Student: The target is RNA polymerase sigma-70 from an unclassified Candidatus Latescibacteria, possibly just one domain: MTISKDDRETFERMVDKYEKPIFNVVFRMVNDYEDAMDITQTTFVKAYENLHRYDPTHKFFSWLYKIAVNESLNHINKRKRSARLNRDFALGQKTPDEYFTQSETAEQIQDGLMALKFDYRVVVILRHFLSFSYREISEILGIPEKTTKSRLYTGRQQLRDVLVRQGYAR

The starting binder is a nanobody: QVQLVETGGGLVQPGGSLRLSCTASGFILALLSRTWYRQAPGKQRELVAVIGRSQKILNYTDSVRGRFTISRDNTKNMVYLQMNSLKPEDTAVYYCNVRRTNSWGQGTQVTVSS

In silico complex, binder last:
Amino acid sequence: MTISKDDRETFERMVDKYEKPIFNVVFRMVNDYEDAMDITQTTFVKAYENLHRYDPTHKFFSWLYKIAVNESLNHINKRKRSARLNRDFALGQKTPDEYFTQSETAEQIQDGLMALKFDYRVVVILRHFLSFSYREISEILGIPEKTTKSRLYTGRQQLRDVLVRQGYAR
Amino acid sequence: QVQLVETGGGLVQPGGSLRLSCTASGFILALLSRTWYRQAPGKQRELVAVIGRSQKILNYTDSVRGRFTISRDNTKNMVYLQMNSLKPEDTAVYYCNVRRTNSWGQGTQVTVSS
């Protein structure tokens, strides 16, 4: 599919702007650095391939994050059905330059997030790690704002309960 | 179509250094993550290091952490792997790829022997 020179430059700027935030949200959802790199790459390739279908009456970030959330869910669903074969590609889960999990507390919160069902996990991540408003989250997920608010309330409660049960919080 | 060319391999003594280079062409693929893999004789290809476009999203396999440094120059569409303190177990053909492609170049041979 051919895109104009101006569109290519615009898309390049969008990759520069959103690669790290997209990676961060994907990593929080799937808790695997290697998979998060792969899903982030797929997100931008799909965005590029479907750029002509983008409806400019909607915010671009909402469209992009929706792709990222959908790809993360697809990955999680495939993993449940498949044997794990990526043990041989075990890039270290932690490096000296790992800026996403820099403390024991951050690791504990991440473990707690993975205990949540995806519908709750995603709203908690978008709200508290990406600081999106209820309206922005609703736009990304295609759900009513009342549903976003309800899922955030329940998700926060479930996360707190998990962290308390694991001995990390009260 | 992706064109990925690996260069910089060679024969080096233990403790030595090499710098591998990866050149990519093609608009969308030049924007994406670049991954170094290696394959020793009789072994499966393994991931070594990965770097995203922003250069702030990177990782290493544990066996090379602290010895290898991945970097990229987006103005030249180049990705580098600086390999220091090389060990015989680093001997392999090194490949540069983007994770979406199943096409592999010839790679560049790194041999570490006394």
């Amino acid at each position: 599919m051919t895109i104009s020179k101006d569109d290519r430059e615009t898309f390049e700027r969008m990759v520069d702007k959103y690669e790290k935030p997209i990676f961060n949200v994907v990593f929080r959802m799937v808790n695997d650095y290697e998979d998060a790199m792969d899903i982030t790459q797929t997100t931008f390739v799909k965005a590029y391939e479907n750029l002509h279908r983008y409806d400019p009456t909607h915010k671009f970030f909402s469209w992009l994050y929706k792709i990222a959330v959908n790809e993360s869910l697809n990955h999680i669903n495939k993993r449940k059905r498949s044997a794990r074969l990526n043990r041989d590609f075990a890039l270290g889960q932690k490096t000296p330059d790992e800026y996403f999990t820099q403390s024991e507390t951050a690791e504990q919160i991440q473990d707690g997030l993975m205990a949540l069902k995806f519908d709750y996990r995603v709203v908690v991540i978008l709200r508290h790690f990406l600081s999106f408003s209820y309206r922005e989250i609703s736009e990304i997920l295609g759900i009513p704002e009342k549903t976003t608010k309800s899922r955030l309330y329940t998700g926060r409660q479930q996360l707190r309960d998990v962290l308390v049960r694991q001995g990390y919080a009260r | 179509q992706v064109q990925l060319v690996e260069t910089g391999g060679g024969l080096v003594q233990p403790g030595g250094s090499l710098r591998l280079s990866c050149t990519a062409s093609g608009f969308i693929l030049a924007l994406l993550s670049r991954t170094w893999y290696r394959q020793a004789p009789g072994k499966q290809r393994e991931l070594v290091a990965v770097i995203g476009r922003s250069q702030k999203i990177l990782n290493y396999t544990d066996s090379v952490r602290g010895r290898f440094t991945i970097s990229r120059d987006n103005t030249k569409n180049m990705v580098y792997l600086q390999m220091n303190s090389l060990k015989p177990e680093d001997t392999a053909v090194y490949y540069c790829n983007v994770r979406r492609t199943n096409s592999w170049g010839q790679g560049t041979q790194v041999t570490v022997s006394s």

How does it sit?

Tutor: Mostly against helices. Numbering each chain sequentially, the binder's CDR1 residues Phe27, Ile28 and Leu31 cover a patch formed by the target's Arg8, Phe11, Glu12 and Tyr48. CDR2 runs from the target's Glu12, Asp16 and Glu19 across to Phe23, Tyr33 and Met37, while CDR3 meets Asp38 and Gln41. All structures and binding outcomes here are predictions, with no affinity measurements behind them.

Student: What does F27I/I57Q/N59L do? Phe27 lies against the target's Arg8 and Tyr48, Ile57 against Glu19, Lys20, Phe23 and Met37, and Asn59 against Tyr33.

Tutor: It is predicted to bind worse, and cannot be placed reliably. Losing an aromatic ring and making Ile57 polar could both cost hydrophobic contact, but the effects can't be separated.

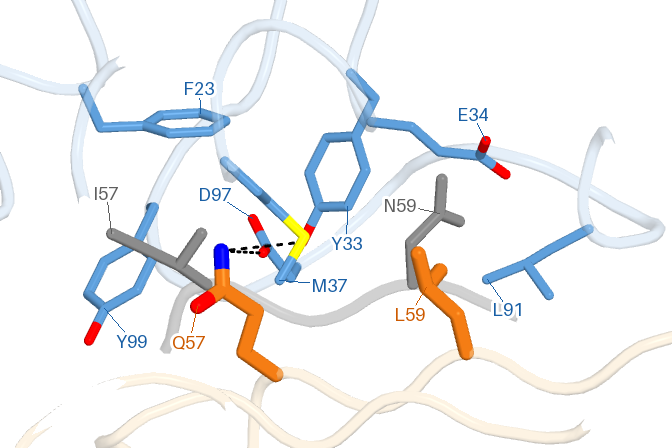
I57Q and N59L near the target's Phe23, Tyr33 and Met37, with old side chains gray, new ones orange and target residues blue. Here and below, any dashes link polar atoms that lie close in one sampled model; the text follows the consensus of the predictions, so the two can differ.

Student: And G52N/I57Q/R99Y? Gly52 only grazes the target's Glu19 and Met37, Ile57 sits as before, and Arg99 forms a salt bridge with Asp38.

Tutor: The calculation disfavors it, again without a trustworthy pose. I57Q recurs, which casts suspicion on it, though Tyr99 also cannot make that salt bridge.

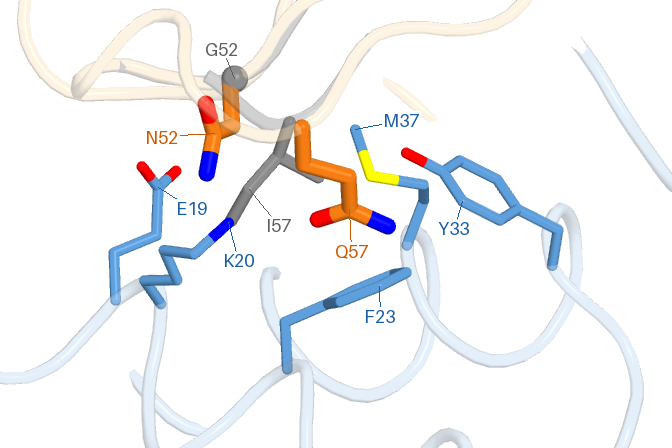
I57Q and G52N laid onto the baseline's pose, near the target's Glu19, Phe23 and Met37.

Student: How about G52L/S54R/N59Y? Gly52 makes little contact, Ser54 hydrogen-bonds to the target's Glu19, and Asn59 touches Tyr33.

Tutor: That mutant is far less likely to bind, by the model. Its placement is uncertain, so crowding from three larger side chains is only a guess.

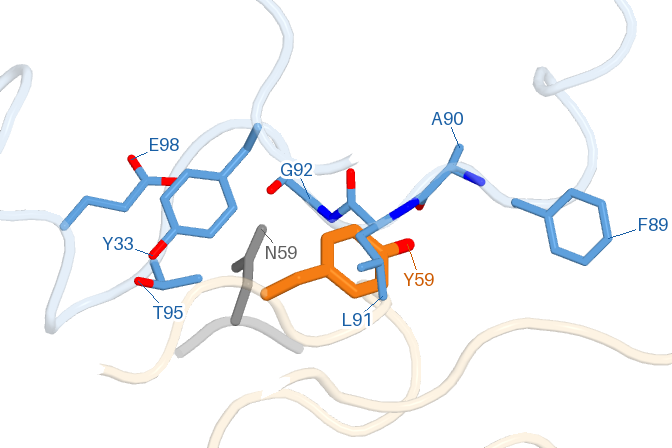
N59Y laid onto the baseline's pose, near the target's Tyr33, Leu91 and Gly92.

Student: What about R99K alone, at the salt bridge to the target's Asp38?

Tutor: Predicted binding is about the same, so the baseline stays. Lys99 still touches Asp38 without the bridge, while its backbone and the binder's Ser33 gain hydrogen bonds to the target's Gln41. These may offset the loss.

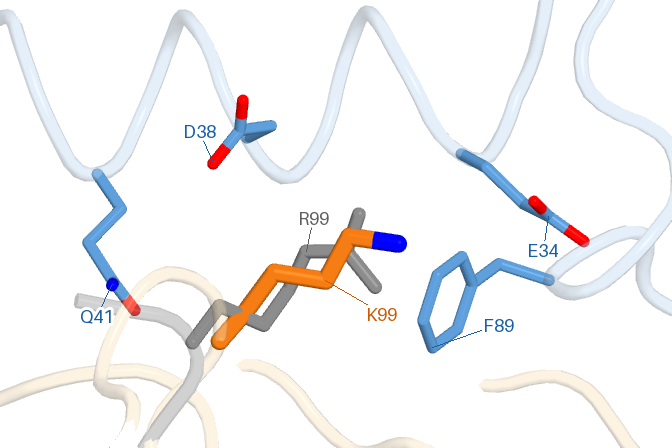
R99K near the target's Glu34, Asp38 and Gln41.

Student: Next is S33D/R53S/N59I. Ser33 brushes the target's Glu19, Met37 and Gln41. Arg53 bridges to Glu12 and Asp16, touches Val15 and makes a backbone hydrogen bond to Glu19. Asn59 meets Tyr33.

Tutor: It is predicted to weaken binding greatly, and no dependable pose emerges. Removing a positive charge and adding a negative one plausibly suits this acidic surface poorly.

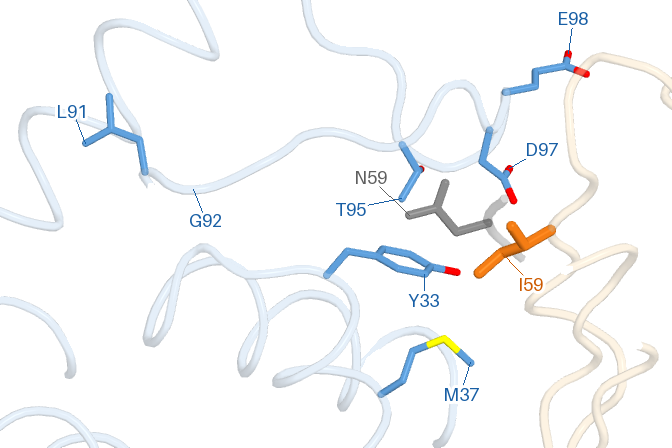
N59I near the target's Tyr33, Met37 and Leu91.

Student: And I28R? Ile28 rests against the target's Phe11 and Tyr48.

Tutor: This single substitution is strongly disfavored by the calculation. The model cannot settle on a pose, but a long, charged side chain is probably a poor fit for that aromatic patch.

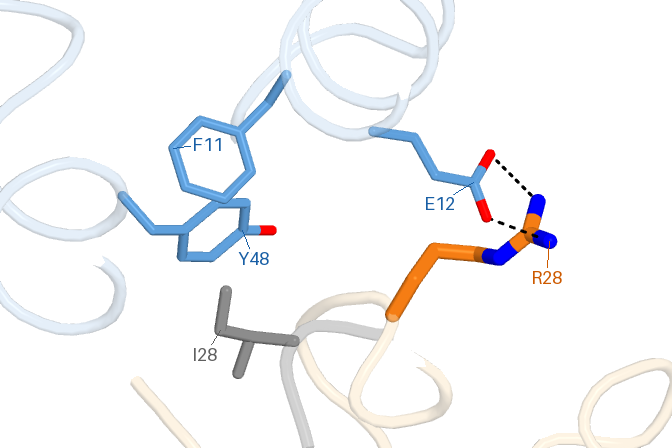
I28R near the target's Phe11, Glu12 and Tyr48.

Student: What of F27L/L32M/G52N? Phe27 contacts the target's Arg8 and Tyr48, Leu32 contacts Gln41, and Gly52 is just within reach of Glu19 and Met37.

Tutor: The mutant is predicted to bind worse. With no reliable placement, contacts can't explain why, although this is another loss involving removal of the Phe27 ring.

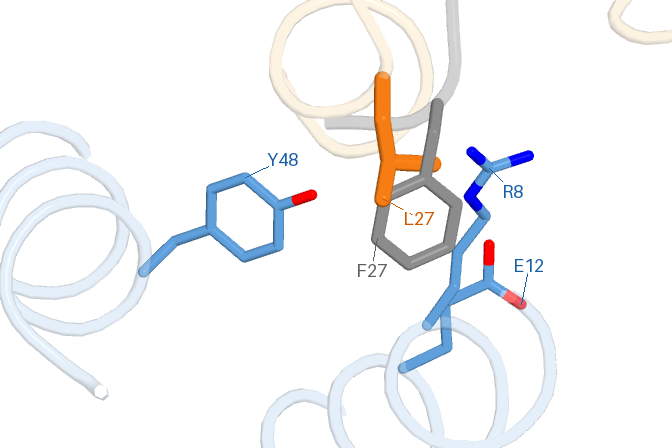
F27L near the target's Arg8, Glu12 and Tyr48.

Student: Then R53Y, replacing the arginine that touches the target's Val15 and bridges to Glu12 and Asp16?

Tutor: It is predicted to bind far better and becomes the baseline. Tyr53 lies against Val15 and Asp16 and keeps the backbone hydrogen bond to Glu19. The binder's Ser54 now touches Asp16, while its Val50 and Thr61 reach the target's loop at Leu91 and Ala90, respectively. Tyrosine may seat CDR2 better, outweighing salt bridges that water would compete for.

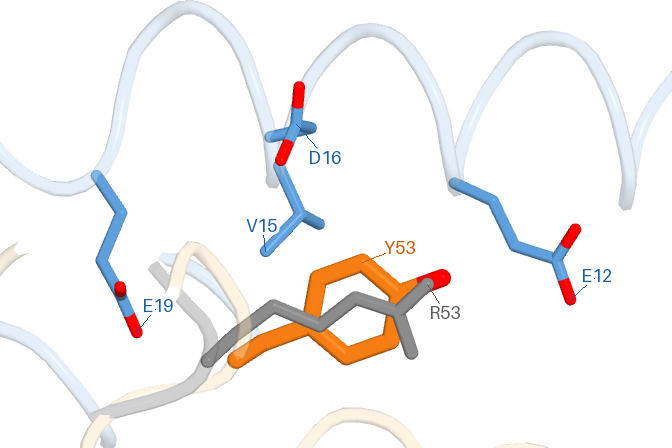
R53Y near the target's Glu12, Val15, Asp16 and Glu19.

Student: On that baseline, what does R100N do? Arg100 makes a salt bridge with the target's Asp38.

Tutor: The calculation shows no real preference, and the baseline stands. Asn100 hydrogen-bonds to Asp38 instead, while the binder's Leu32 gains contact with Val45 and its Arg99 backbone bonds to Gln41. A neutral polar partner seems sufficient here.

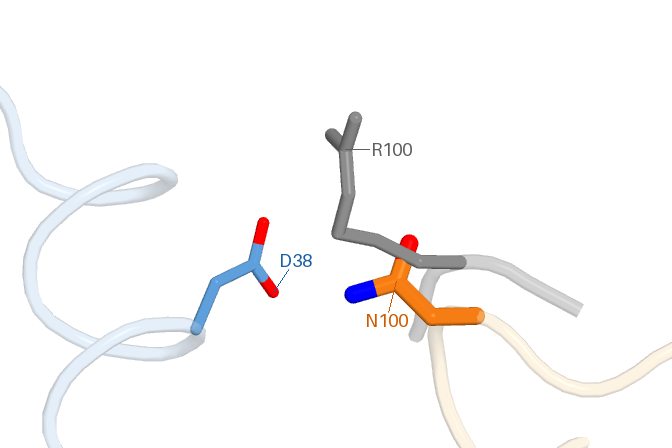
R100N beside the target's Asp38.

Student: And F27Q/I28K/S33G? Phe27 now touches the target's Arg8, Glu12 and Tyr48, Ile28 touches Tyr48, and Ser33 has only glancing contacts.

Tutor: By the model, it is much less likely to bind. The pose shifts, with Gln27 only skimming the target's Arg8 and Lys28 its Glu49. Gly33 makes a backbone bond to Gln41, but the binder's Leu47 and Val50 lose the target's Leu91. Uncovering Tyr48 probably removes a hydrophobic anchor.

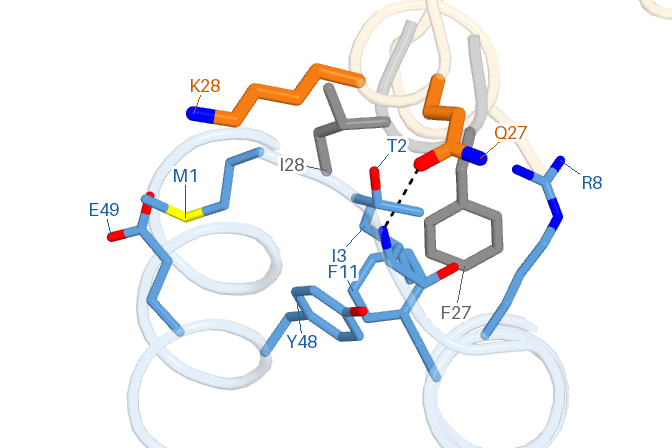
F27Q and I28K near the target's Arg8, Phe11, Tyr48 and Glu49.

Student: How does S33G/Y53F/S54G fare? Ser33 hardly engages the target, Tyr53 lies against its Val15 and Asp16, and Ser54 touches Asp16 and hydrogen-bonds to Glu19.

Tutor: The calculation heavily disfavors it and gives no credible pose. Three hydroxyls vanish and two glycines may loosen the loops, so we can't single out the change to phenylalanine.

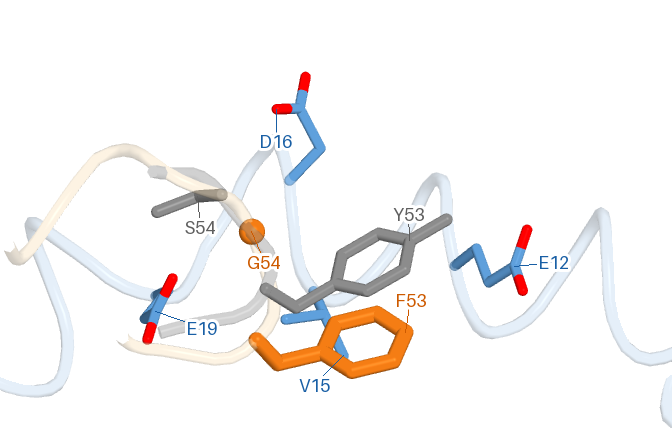
Y53F and S54G near the target's Val15, Asp16 and Glu19.

Student: What about I28D/Y53S/N59D? Ile28 meets the target's Tyr48, Tyr53 its Val15 and Asp16, and Asn59 touches Tyr33 and Leu91 while bonding to the Gly92 backbone.

Tutor: It is predicted to bind far worse, with its position unresolved. Two nonpolar contact surfaces go and two negative charges arrive near an acid-rich face, and any of these changes could contribute.

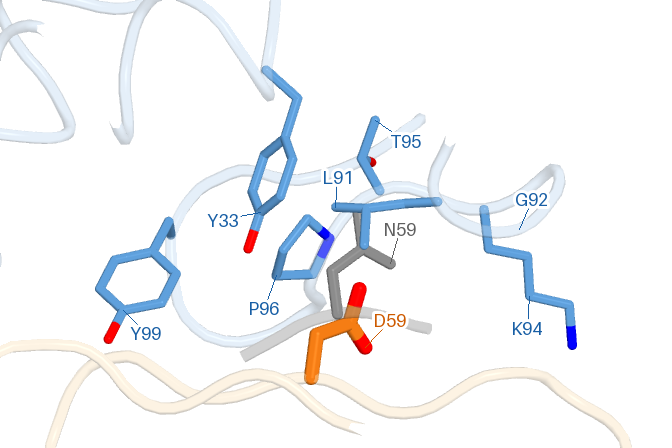
N59D near the target's Tyr33, Leu91 and Gly92.

Student: And G52M by itself? In this baseline, Gly52 just brushes the target's Glu19.

Tutor: Binding is predicted to be essentially unchanged, so it isn't kept. Met52 reaches the target's Glu19, Met37 and Thr40, and the binder's Ser33 backbone bonds to Gln41. But the pose shifts, costing contacts with the target's Leu91 and Asp16. Gains and losses may cancel.

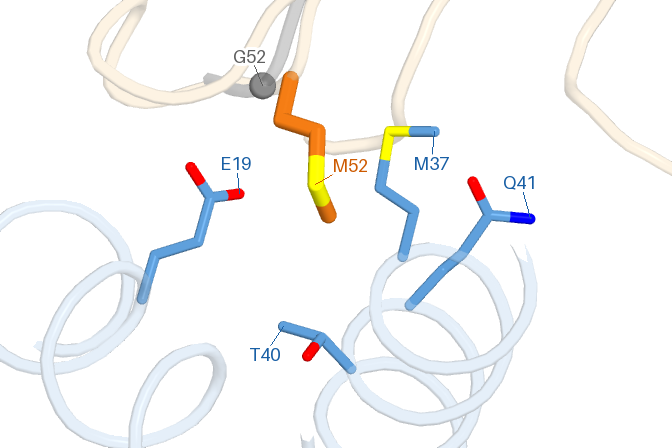
G52M near the target's Glu19, Met37 and Thr40.

Student: What happens with S33A/G52M/K56S? Ser33 and Gly52 make only faint contact, while Lys56 lies against the target's Lys20 and makes a backbone hydrogen bond with it.

Tutor: This combination is predicted to strengthen binding, and all three substitutions enter the baseline. Met52 again fills the space by the target's Glu19, Met37 and Thr40, Ala33's backbone bonds to Gln41, and Ser56 bonds to Lys20. The binder's Tyr53 also gains a hydrogen bond to Glu12, though Ser54 loses some packing. Removing a lysine beside a lysine may ease repulsion. Since G52M alone makes no difference, at least one companion seems needed, but we can't say which.

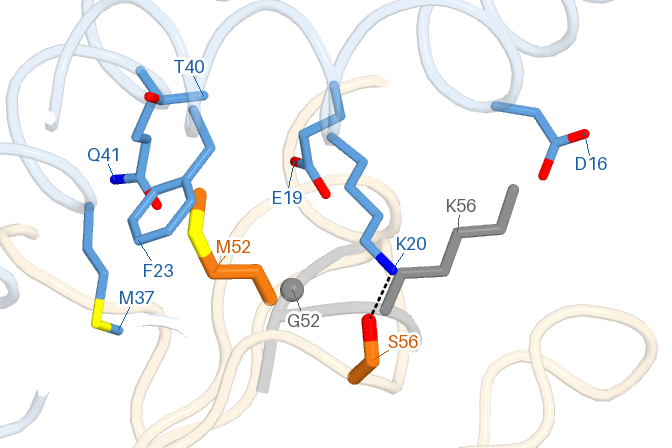
G52M and K56S near the target's Glu19, Lys20, Met37 and Thr40.

Student: From there, L29V/Y53R/R99L? Leu29 has no consistent target contact. Tyr53 engages the target's Glu12, Val15, Asp16 and Glu19, and Arg99 bridges to Glu34 and Asp38.

Tutor: The model makes it less likely to bind. Val29 still has no regular partner. Arg53 bridges to Asp16 but lacks the Val15 contact and Glu19 bond, while Leu99 trades both salt bridges for packing against Met37 and Gln41. This fits the earlier preference for Tyr53, though position 99 may contribute too.

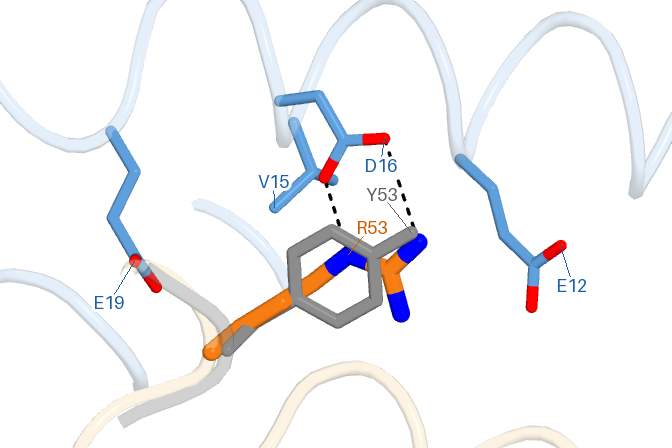
Y53R near the target's Glu12, Val15, Asp16 and Glu19.

Student: And F27W/L31I/S54R? Phe27 contacts the target's Arg8, Phe11 and Tyr48, Leu31 contacts Phe11 and Glu12, and Ser54 hydrogen-bonds to Glu19.

Tutor: It is disfavored by the calculation. Trp27 adds a hydrogen bond to Glu12, Ile31 swaps Glu12 for Val15, and Arg54 bridges to Asp16. However, Ser54's side-chain bond to Glu19 goes, as does the binder's Ser56 bond to the target's Lys20. Those small residues may matter, but the contacts don't clearly explain the result.

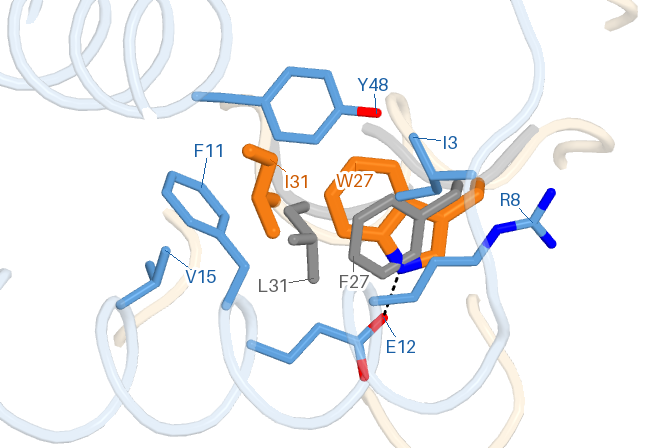
F27W and L31I near the target's Phe11, Glu12, Val15 and Tyr48.

Student: What about V50G/Y53L/R100Y? Val50 rests against the target's Met37, Tyr53 spans Glu12 to Glu19, and Arg100 bridges to Asp38.

Tutor: That is predicted to weaken binding. Gly50 scarcely reaches Met37, Leu53 touches Phe11 and Val15 without tyrosine's hydrogen bonds, and Tyr100 moves to Thr42 and Val45. The pose shifts, and the binder's Phe27 loses the target's Phe11 and Tyr48, suggesting that these changes unseat CDR1 too.

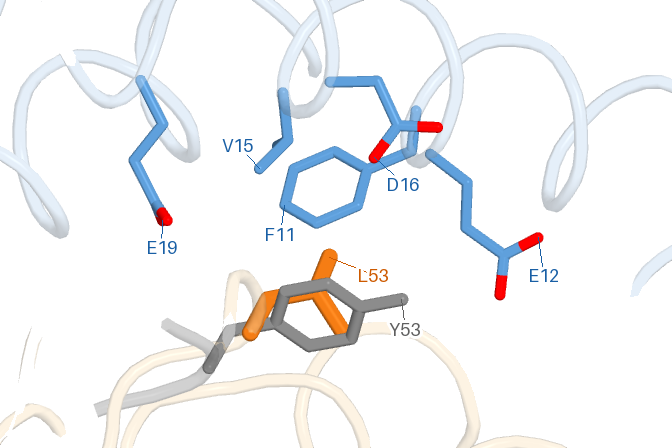
Y53L near the target's Phe11, Val15 and Asp16.

Student: And I28L, where Ile28 touches the target's Tyr48?

Tutor: It is about as likely to bind, by the model, so Ile28 stays. Leu28 keeps the same contact. Set beside I28R, this suggests that being nonpolar matters more here than exact branching.

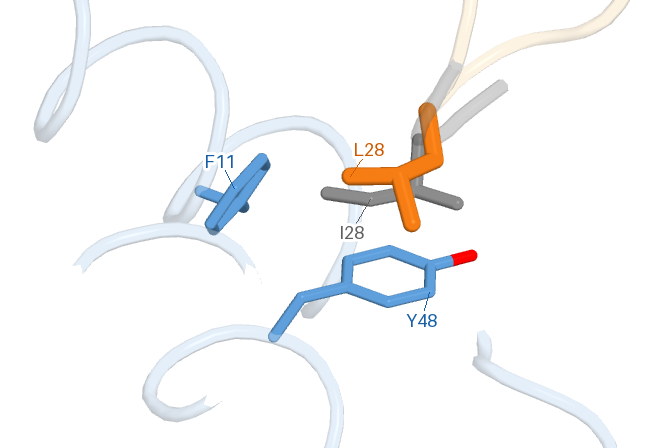
I28L near the target's Phe11 and Tyr48.

Student: Which design comes out best overall?

Tutor: The one carrying S33A/G52M/R53Y/K56S, which has a confidently modelled interface and is predicted to bind far better than the start: QVQLVETGGGLVQPGGSLRLSCTASGFILALLARTWYRQAPGKQRELVAVIMYSQSILNYTDSVRGRFTISRDNTKNMVYLQMNSLKPEDTAVYYCNVRRTNSWGQGTQVTVSS

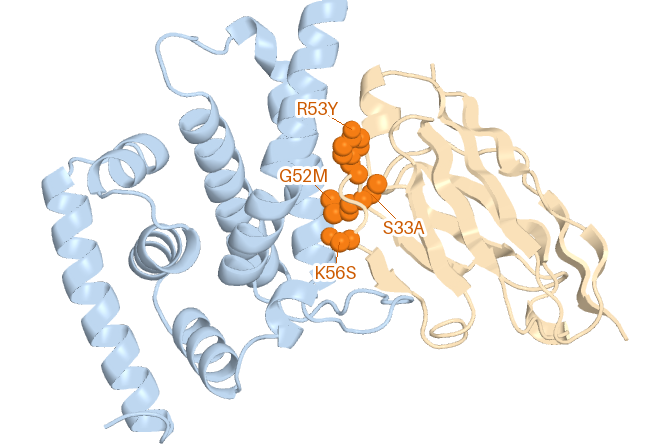
The final complex, with the target pale blue, the binder pale orange and side chains that differ from the start as orange spheres.

Student: So what does this target want from a binder?

Tutor: The predictions favor nonpolar side chains at binder positions 27, 28 and 31, covering the target's Phe11 and Tyr48, with Ile or Leu at 28. The clearest gain is Tyr53, which combines packing against the target's Val15 and Asp16 with hydrogen bonds to Glu12 and Glu19.

Nearby, they favor Met52 reaching the target's Met37 and Thr40 when accompanied by Ala33 and Ser56. The best design also keeps Ser54 for the target's Glu19, Ile57 against Phe23, and Asn59 by Glu34 and the Gly92 loop, although none is tested alone. Facing the target's Asp38, Arg or Lys serves at 99, and Arg or Asn at 100.

They argue against charge at 28 and, less certainly because other substitutions come along, against losing the ring at 27, making 57 polar or adding acidic residues to this face. Nor do they reward salt bridges for their own sake: beside the target's Glu12 and Asp16, tyrosine is favored over arginine.